Mutating a minibinder against Ptychodera flava protein D2-like isoform X2

The target, protein D2-like isoform X2 from Ptychodera flava, or possibly one domain of it: MSMRLRVMLLPLAILTVSASNCNICKSPGNVEFKLDDSSVTCGDQMEAAPGQPIVKMHSADKDKEYTLVMSDPDVPRPAFLHWLRADIPGSSLRGGDAEIGGSDINEFFYTPPNPLNGSGPQRYEFRIYEEPSGGTPSYSESGRGGFDVDDFESDNNLGDPVGTFCFIVER

The 81-residue starting binder: MEEIKELLKYKKVFEILIESKDGKEIKLLIFAPEEEADEVQEKIEEKIEELKEKDPELKVYANRYPFKEYFSEKELEELEK

Co-folded model of the target and the binder:
């Protein structure tokens, strides 16, 4: 077996950082999450990585389809793309269905948080978009690193998210 | 940063991506084959605790993910040259 040690040092300018802050929590009552059968509040912190969330958005339009994005902005070369799913039926979001529907873009299925012991709190941000009529979003990259949500929104003519959520994991 | 360089001398099968912000915030991604990943992770966790004891204000964000999921196919080709 070959052994490899590879280090990529990327010096950063000094910035004010609020790593444990879920600023994305703008409409916490709009999206409801259950993690491992427990209801959670936007910004909640937990010690263990949850399984795939059950996502409910009562305001979803049953005649429309939605895109869900999950990312972690606290990794090197942010963000890490944890989940990317399109064509989610609005009825599934209204009901909070365990089988959410739609399809994972580029096989970016839900990848759980995996922080090490001693790691500080890391944010896992969720954005839900109403899809434009006649369009299914696409993503040109094959890796989860370096995900730029603004570019993804712009490339797919997505407006602002219609639902947002966030949870924090610190092991 | 000298303590992080000690992690670089670990010869087990793994790869590590490090970002540092003025020596006060460190982001780590650790990639190791499944057979040795737990041992590598334990060693790195021990080193993280040592670093935090020396500098209690040090913020460390460390994750372990499969190497081939993080990088695109184009990036993987470049890294293997």
């Amino acid at each position: 077996m070959s052994m490899r040690l590879r280090v990529m040092l990327l010096p950063l300018a000094i910035l004010t950082v609020s790593a444990s802050n879920c600023n994305i929590c703008k409409s916490p009552g709009n999206v409801e999450f259950k993690l491992d059968d427990s209801s959670v509040t936007c910004g909640d912190q937990m010690e263990a990585a949850p399984g795939q969330p059950i996502v409910k958005m009562h305001s979803a339009d049953k005649d429309k389809e939605y895109t869900l994005v999950m990312s972690d902005p606290d990794v090197p070369r942010p963000a890490f793309l944890h989940w990317l799913r399109a064509d989610i039926p609005g009825s599934s979001l209204r009901g909070g269905d365990a089988e959410i529907g739609g399809s994972d873009i580029n096989e970016f299925f839900y990848t759980p948080p995996n922080p090490l012991n001693g790691s500080g709190p890391q944010r896992y941000e969720f954005r839900i978009y109403e899809e434009p009529s006649g369009g299914t979003p696409s993503y040109s990259e094959s890796g989860r690193g370096g995900f730029d949500v603004d570019d993804f929104e712009s490339d797919n003519n997505l407006g602002d998210p219609v639902g947002t959520f966030c949870f924090i994991v610190e092991r | 940063m000298e303590e992080i360089k000690e992690l670089l001398k670990y010869k087990k099968v793994f790869e590590i991506l490090i970002e540092s912000k003025d020596g006060k915030e460190i982001k780590l991604l650790i990639f190791a084959p499944e057979e040795e990943a737990d041992e590598v992770q334990e060693k790195i966790e021990e080193k993280i605790e040592e670093l935090k004891e020396k500098d209690p204000e040090l913020k460390v964000y460390a994750n372990r993910y499969p190497f081939k999921e993080y990088f695109s196919e184009k990036e993987l080709e470049e890294l293997e040259k």

The site had three parts. The binder's third strand made backbone hydrogen bonds along the target's N114–G120 loop, with its second helix covering target L116. Its first two strands met the target's N-terminal segment and P76. Binder residues 65–75 lay against target R77, F80 and S142–G145.

All structures and binding effects here were computed, not measured. Each candidate was compared with the parent, the best design up to that point.

1. D22→M + E69→D left predicted affinity about the same. Binder position 22 had no lasting target contact either way. The shorter D69 lost the salt bridge to target R144 but kept the backbone hydrogen bond, suggesting that the charge pair was dispensable.

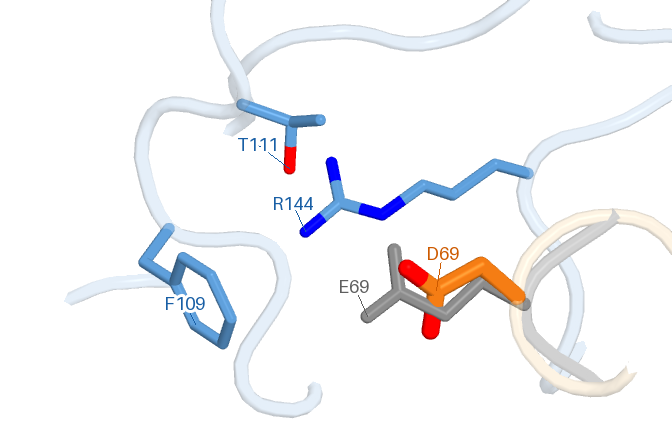
E69→D beside target F109, T111 and R144, with the old side chain gray, the new one orange and target residues blue. These views use one predicted model apiece and draw its polar contacts as dashes; the discussion ignores those that don't recur across predictions.

2. E15→D + Y70→F was predicted to bind much like the parent. On the first strand, D15 gave up the salt bridges to target R4 and R6. Lacking a hydroxyl, F70 lost the hydrogen bond to target P76's backbone but still lay against R77 and F80. Neither polar interaction appeared essential.

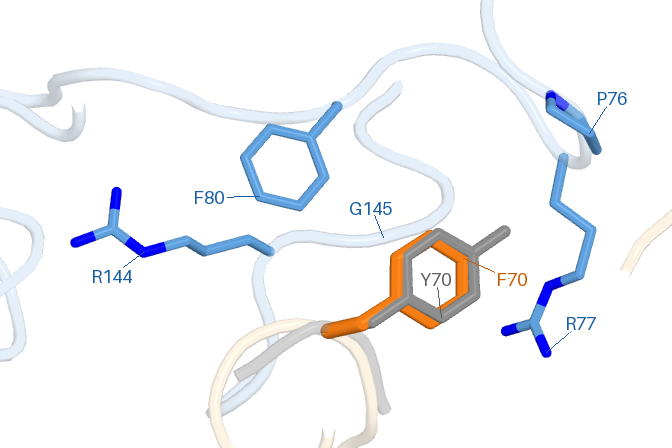
Y70→F among target P76, R77, F80, R144 and G145.

3. I16→E + E73→L brought no clear predicted change. Binder position 16 traded a backbone hydrogen bond with target R6 for a salt bridge with R77, while L73 kept its backbone bond to target S142. Gains and losses may have cancelled.

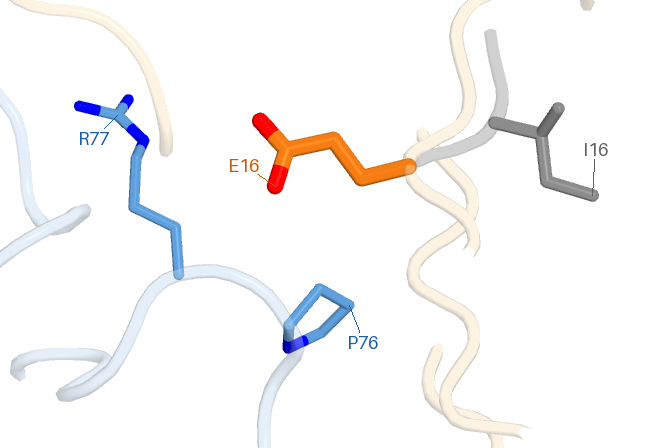
I16→E near target P76 and R77, with the old binder laid onto the new pose.

4. F14→M + Q41→N was computed to be neutral. M14 lost the phenylalanine's contact with target L5, but N41, on the second helix, still reached target L116 despite being one carbon shorter.

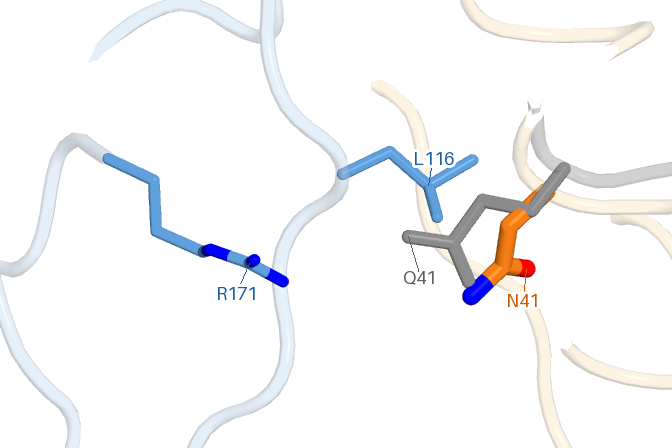
Q41→N with target L116 and R171.

5. With E73→D + E75→D, predicted affinity held steady. On the last helix, D73 only grazed target S142, where the glutamate's backbone had made a hydrogen bond. D75 retained the salt bridge to target R77, so either acid could evidently reach it.

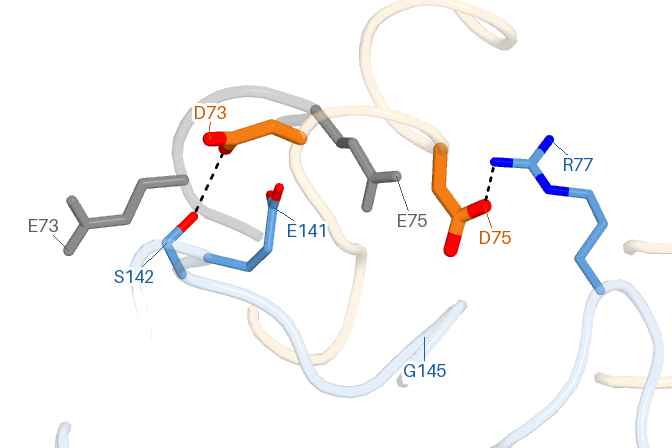
E73→D + E75→D near target R77, E141, S142 and G145, with the old binder laid onto the new pose.

6. F14→W + I48→M was about as likely to bind as the parent, by the model. The binder settled differently, with W14 touching target L116 instead of L5. M48 covered target G118 as isoleucine had, consistent with either hydrophobic side chain suiting that exposed backbone.

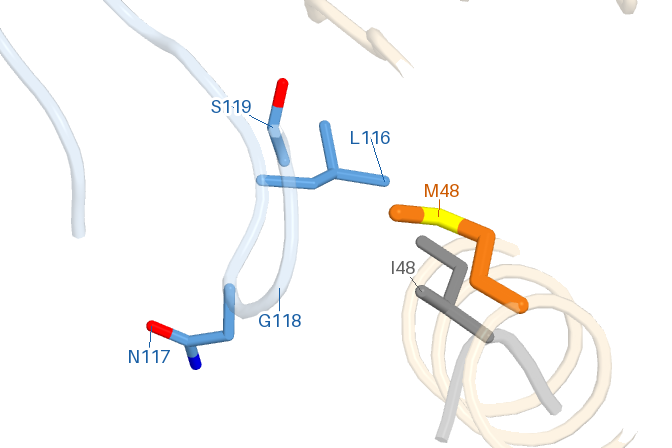
I48→M beside target L116, N117, G118 and S119.

7. L17→F + V60→F gave neither a predicted gain nor a loss. F17 stayed on target P76 and exchanged M8 for R77. On the third strand, F60 preserved the backbone hydrogen bond to target G120. The starting design remained the parent.

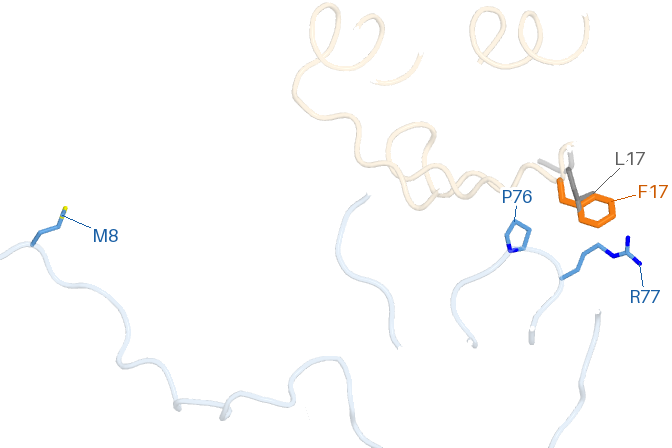
L17→F with target M8, P76 and R77.

8. Y61→K + K68→E was predicted to bind better and became the parent. The tyrosine had rested on target G120–Q122; the flexible lysine hydrogen-bonded to the backbone of P121 while staying against Q122. Binder position 68 made no lasting contact before or after. The binder also repositioned, bringing F14 onto target L116. The lysine's new bond was a plausible cause, though the two mutations were never separated.

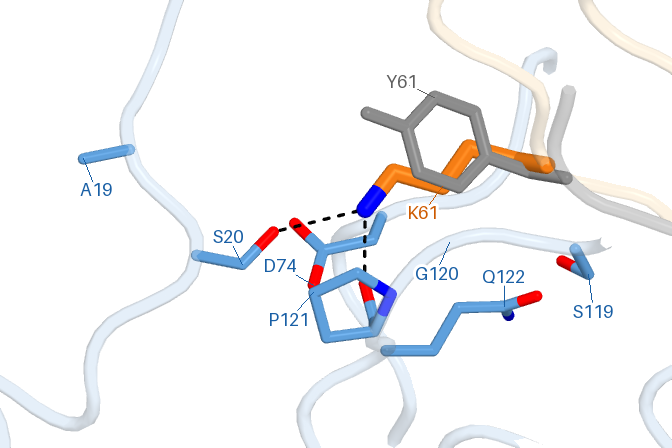
Y61→K near target D74, S119, G120, P121 and Q122.

9. For N63→Y + E75→M, predicted affinity decreased. Y63 replaced a hydrogen bond to target Q122 with packing against V75 and Q122, and neighboring binder R64 lost its backbone pairing with target N114. Uncharged M75 gave up the salt bridge to target R77 and moved against G145 and G146. The added packing apparently did not repay the lost polar bonds.

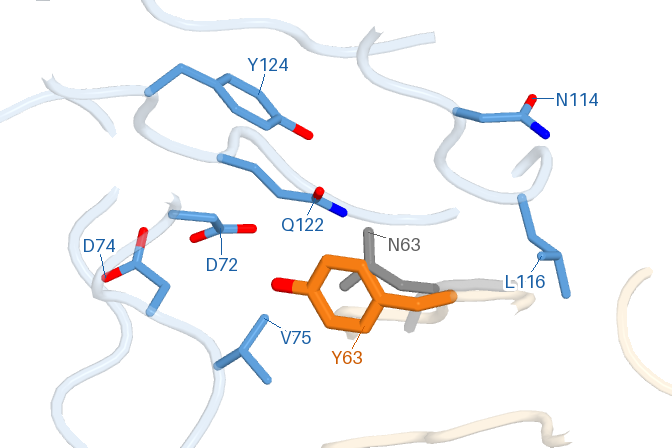
N63→Y among target D74, V75, N114, L116 and Q122.

10. K27→I + Y70→L made little difference to predicted binding. On the second strand, I27 kept target P76 but lost the lysine's packing and backbone bond with L10. L70 retained target F80 and the backbone bond to G145, so an aromatic ring seemed unnecessary there.

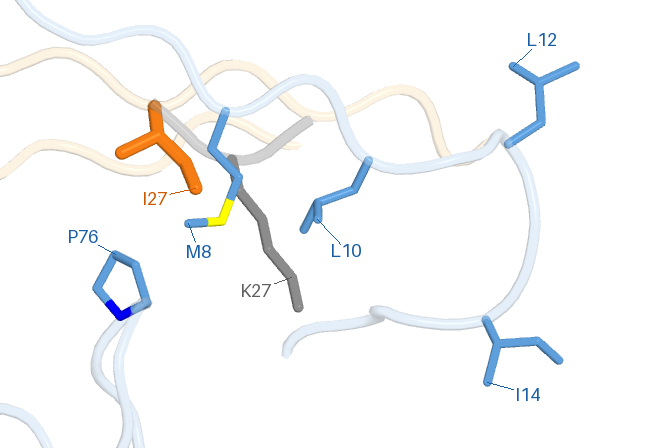
K27→I near target M8, L10, L12 and P76.

11. I48→S + K61→N produced a large predicted loss. The model could not place this binder reliably, so its contacts were unknown. Both side chains became shorter, which may have uncovered target G118 at position 48 and broken the bond to target P121 at position 61.

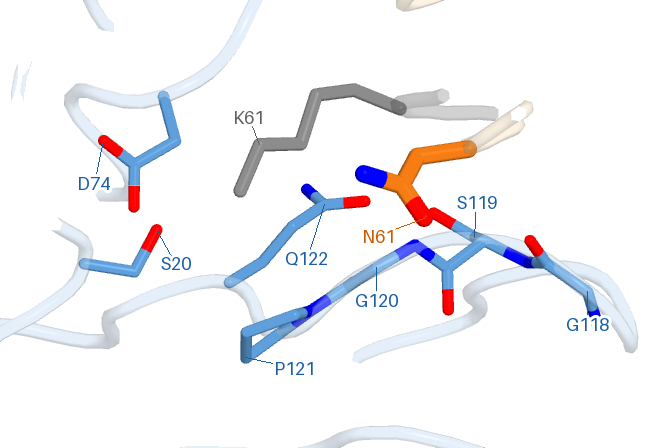
K61→N near target G118–Q122, with the variant laid onto the earlier design's pose.

12. K27→Y + E69→N was computed to be favorable, and both mutations were carried forward in the new parent. Y27 lost the backbone bond to target L10 but spanned L10, L12 and P76, a nonpolar patch suited to a broad ring. N69 gave up the salt bridge to target R144 and a hydrogen bond to T111. It instead bonded to the backbone of E107 and touched F108, keeping its backbone pairing with R144. Either mutation could have supplied the gain.

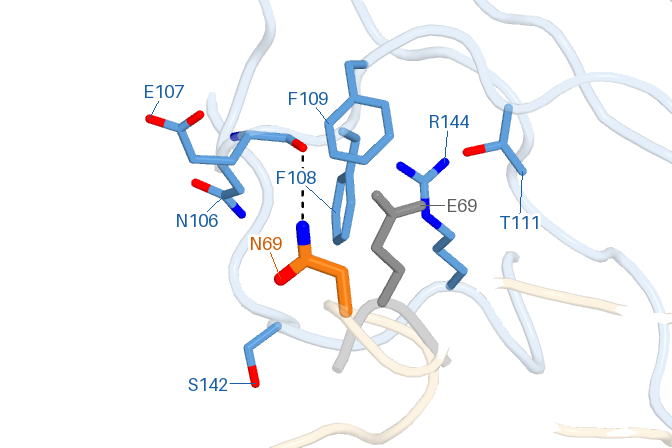
E69→N among target E107, F108, T111 and R144.

13. V60→I + E73→K was predicted to bind far worse. The binder shifted, and I60 lost the backbone bond to target G120, only brushing G118–G120. K73 still bonded to target S142 through its backbone. Phenylalanine had been tolerated at position 60 in an earlier parent, so bulk alone was an unlikely explanation; the lost pairing or the charge reversal may have been responsible.

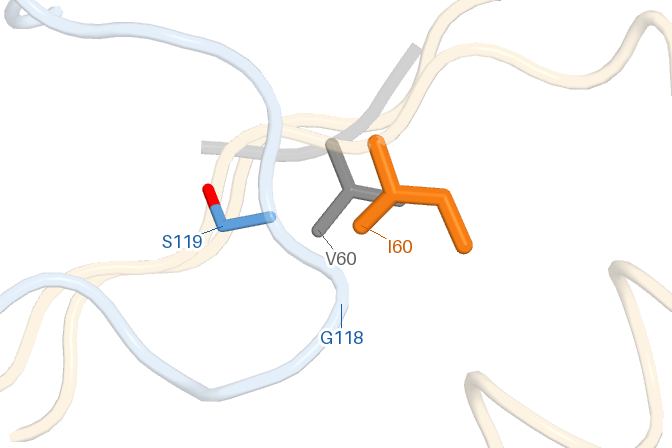
V60→I beside target G118 and S119.

14. With R64→E + Y65→A, predicted affinity fell sharply. E64 still hydrogen-bonded to target N114, but no longer backbone to backbone. A65 scarcely reached target F80, which the tyrosine had covered, and the binder moved. Removing the ring probably left that hydrophobic surface unfilled, although the charge reversal could also have contributed.

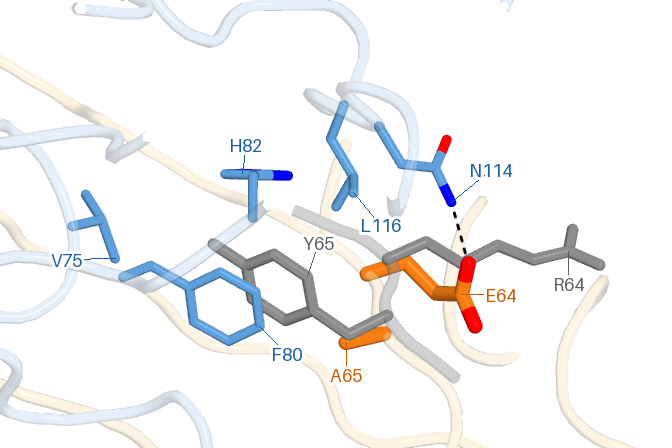
R64→E + Y65→A with target V75, F80, H82, N114 and L116.

15. E45→Q + K52→G, both on the second helix, was much less likely to bind, by the model. Q45 kept the hydrogen bond to target N117's backbone but lost contact with L116. G52 had no side chain to replace the lysine's bond to the backbone of target G118, and glycine may also have loosened the helix.

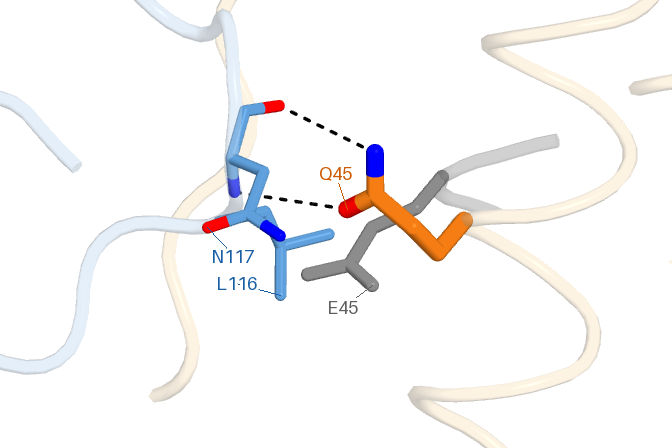
E45→Q beside target L116 and N117.

16. F31→W + A62→M was computed to be strongly unfavorable. On the second strand, W31 lost the phenylalanine's contact with target R6. M62 kept the alanine's backbone bonds to target L116 and S119 and added packing on G118 and S119, yet the binder shifted and its F14 left target L116. Crowding by either larger side chain was possible, but the contacts did not settle the cause.

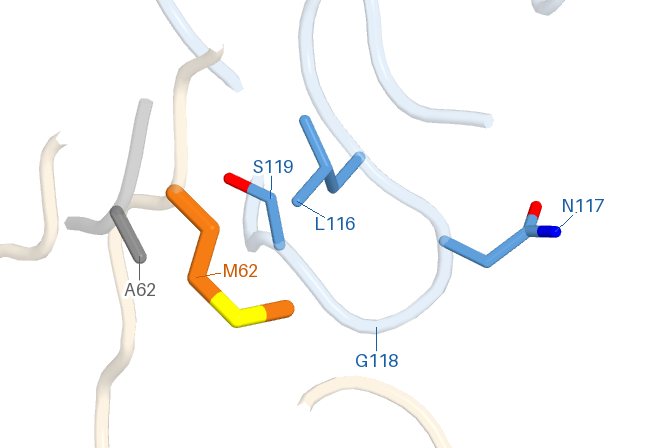
A62→M against target L116, N117, G118 and S119.

17. K61→R + N69→K left predicted binding essentially unchanged, and the parent stood. R61 exchanged the bond to target P121 for a salt bridge with D72 and hydrogen bonds to Q122 and the D74 backbone. K69 bonded to the backbone of target N106 instead of E107, still pairing with R144. Both positions seemed able to find equivalent partners.

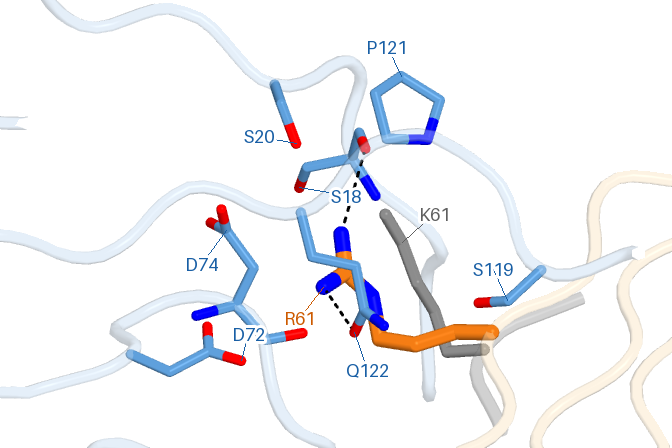
K61→R near target D72, D74, P121 and Q122.

The best design was candidate 12, carrying K27→Y + Y61→K + K68→E + E69→N. It was predicted to bind far better than the start, with a confidently modelled interface.

Its sequence: MEEIKELLKYKKVFEILIESKDGKEIYLLIFAPEEEADEVQEKIEEKIEELKEKDPELKVKANRYPFENYFSEKELEELEK

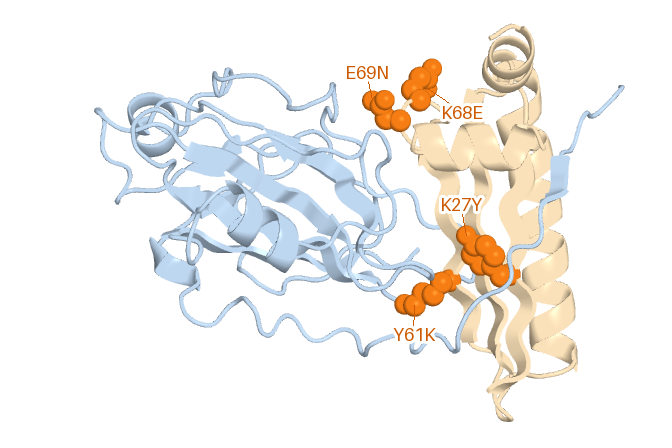
The final complex, with the target pale blue, the binder pale orange and side chains that differ from the start as orange spheres.

The predictions favored, above all, a close fit to the target's N114–Q122 stretch. Binder positions 60, 62 and 64 supplied backbone pairing, with valine, alanine and arginine retained. Beside them, the model preferred a long basic side chain at 61 and asparagine at 63. The second helix completed the grip with glutamate at 45, a hydrophobic residue at 48 and lysine at 52.

Elsewhere, the favored design put aromatic rings at 27, over target L10, L12 and P76, and at 65, over target F80. It used asparagine or lysine at 69 to reach target backbone, a large hydrophobic residue at 70, and an acid at 75 facing target R77. Salt bridges to target R4, R6 and R144 appeared expendable.

Since mutations came in pairs, the cautions apply to combinations. The predictions disfavored pairs that cut back positions 48 and 61, 52 or 65, enlarged 62 or 63, or broke the third strand's backbone pairing with the target.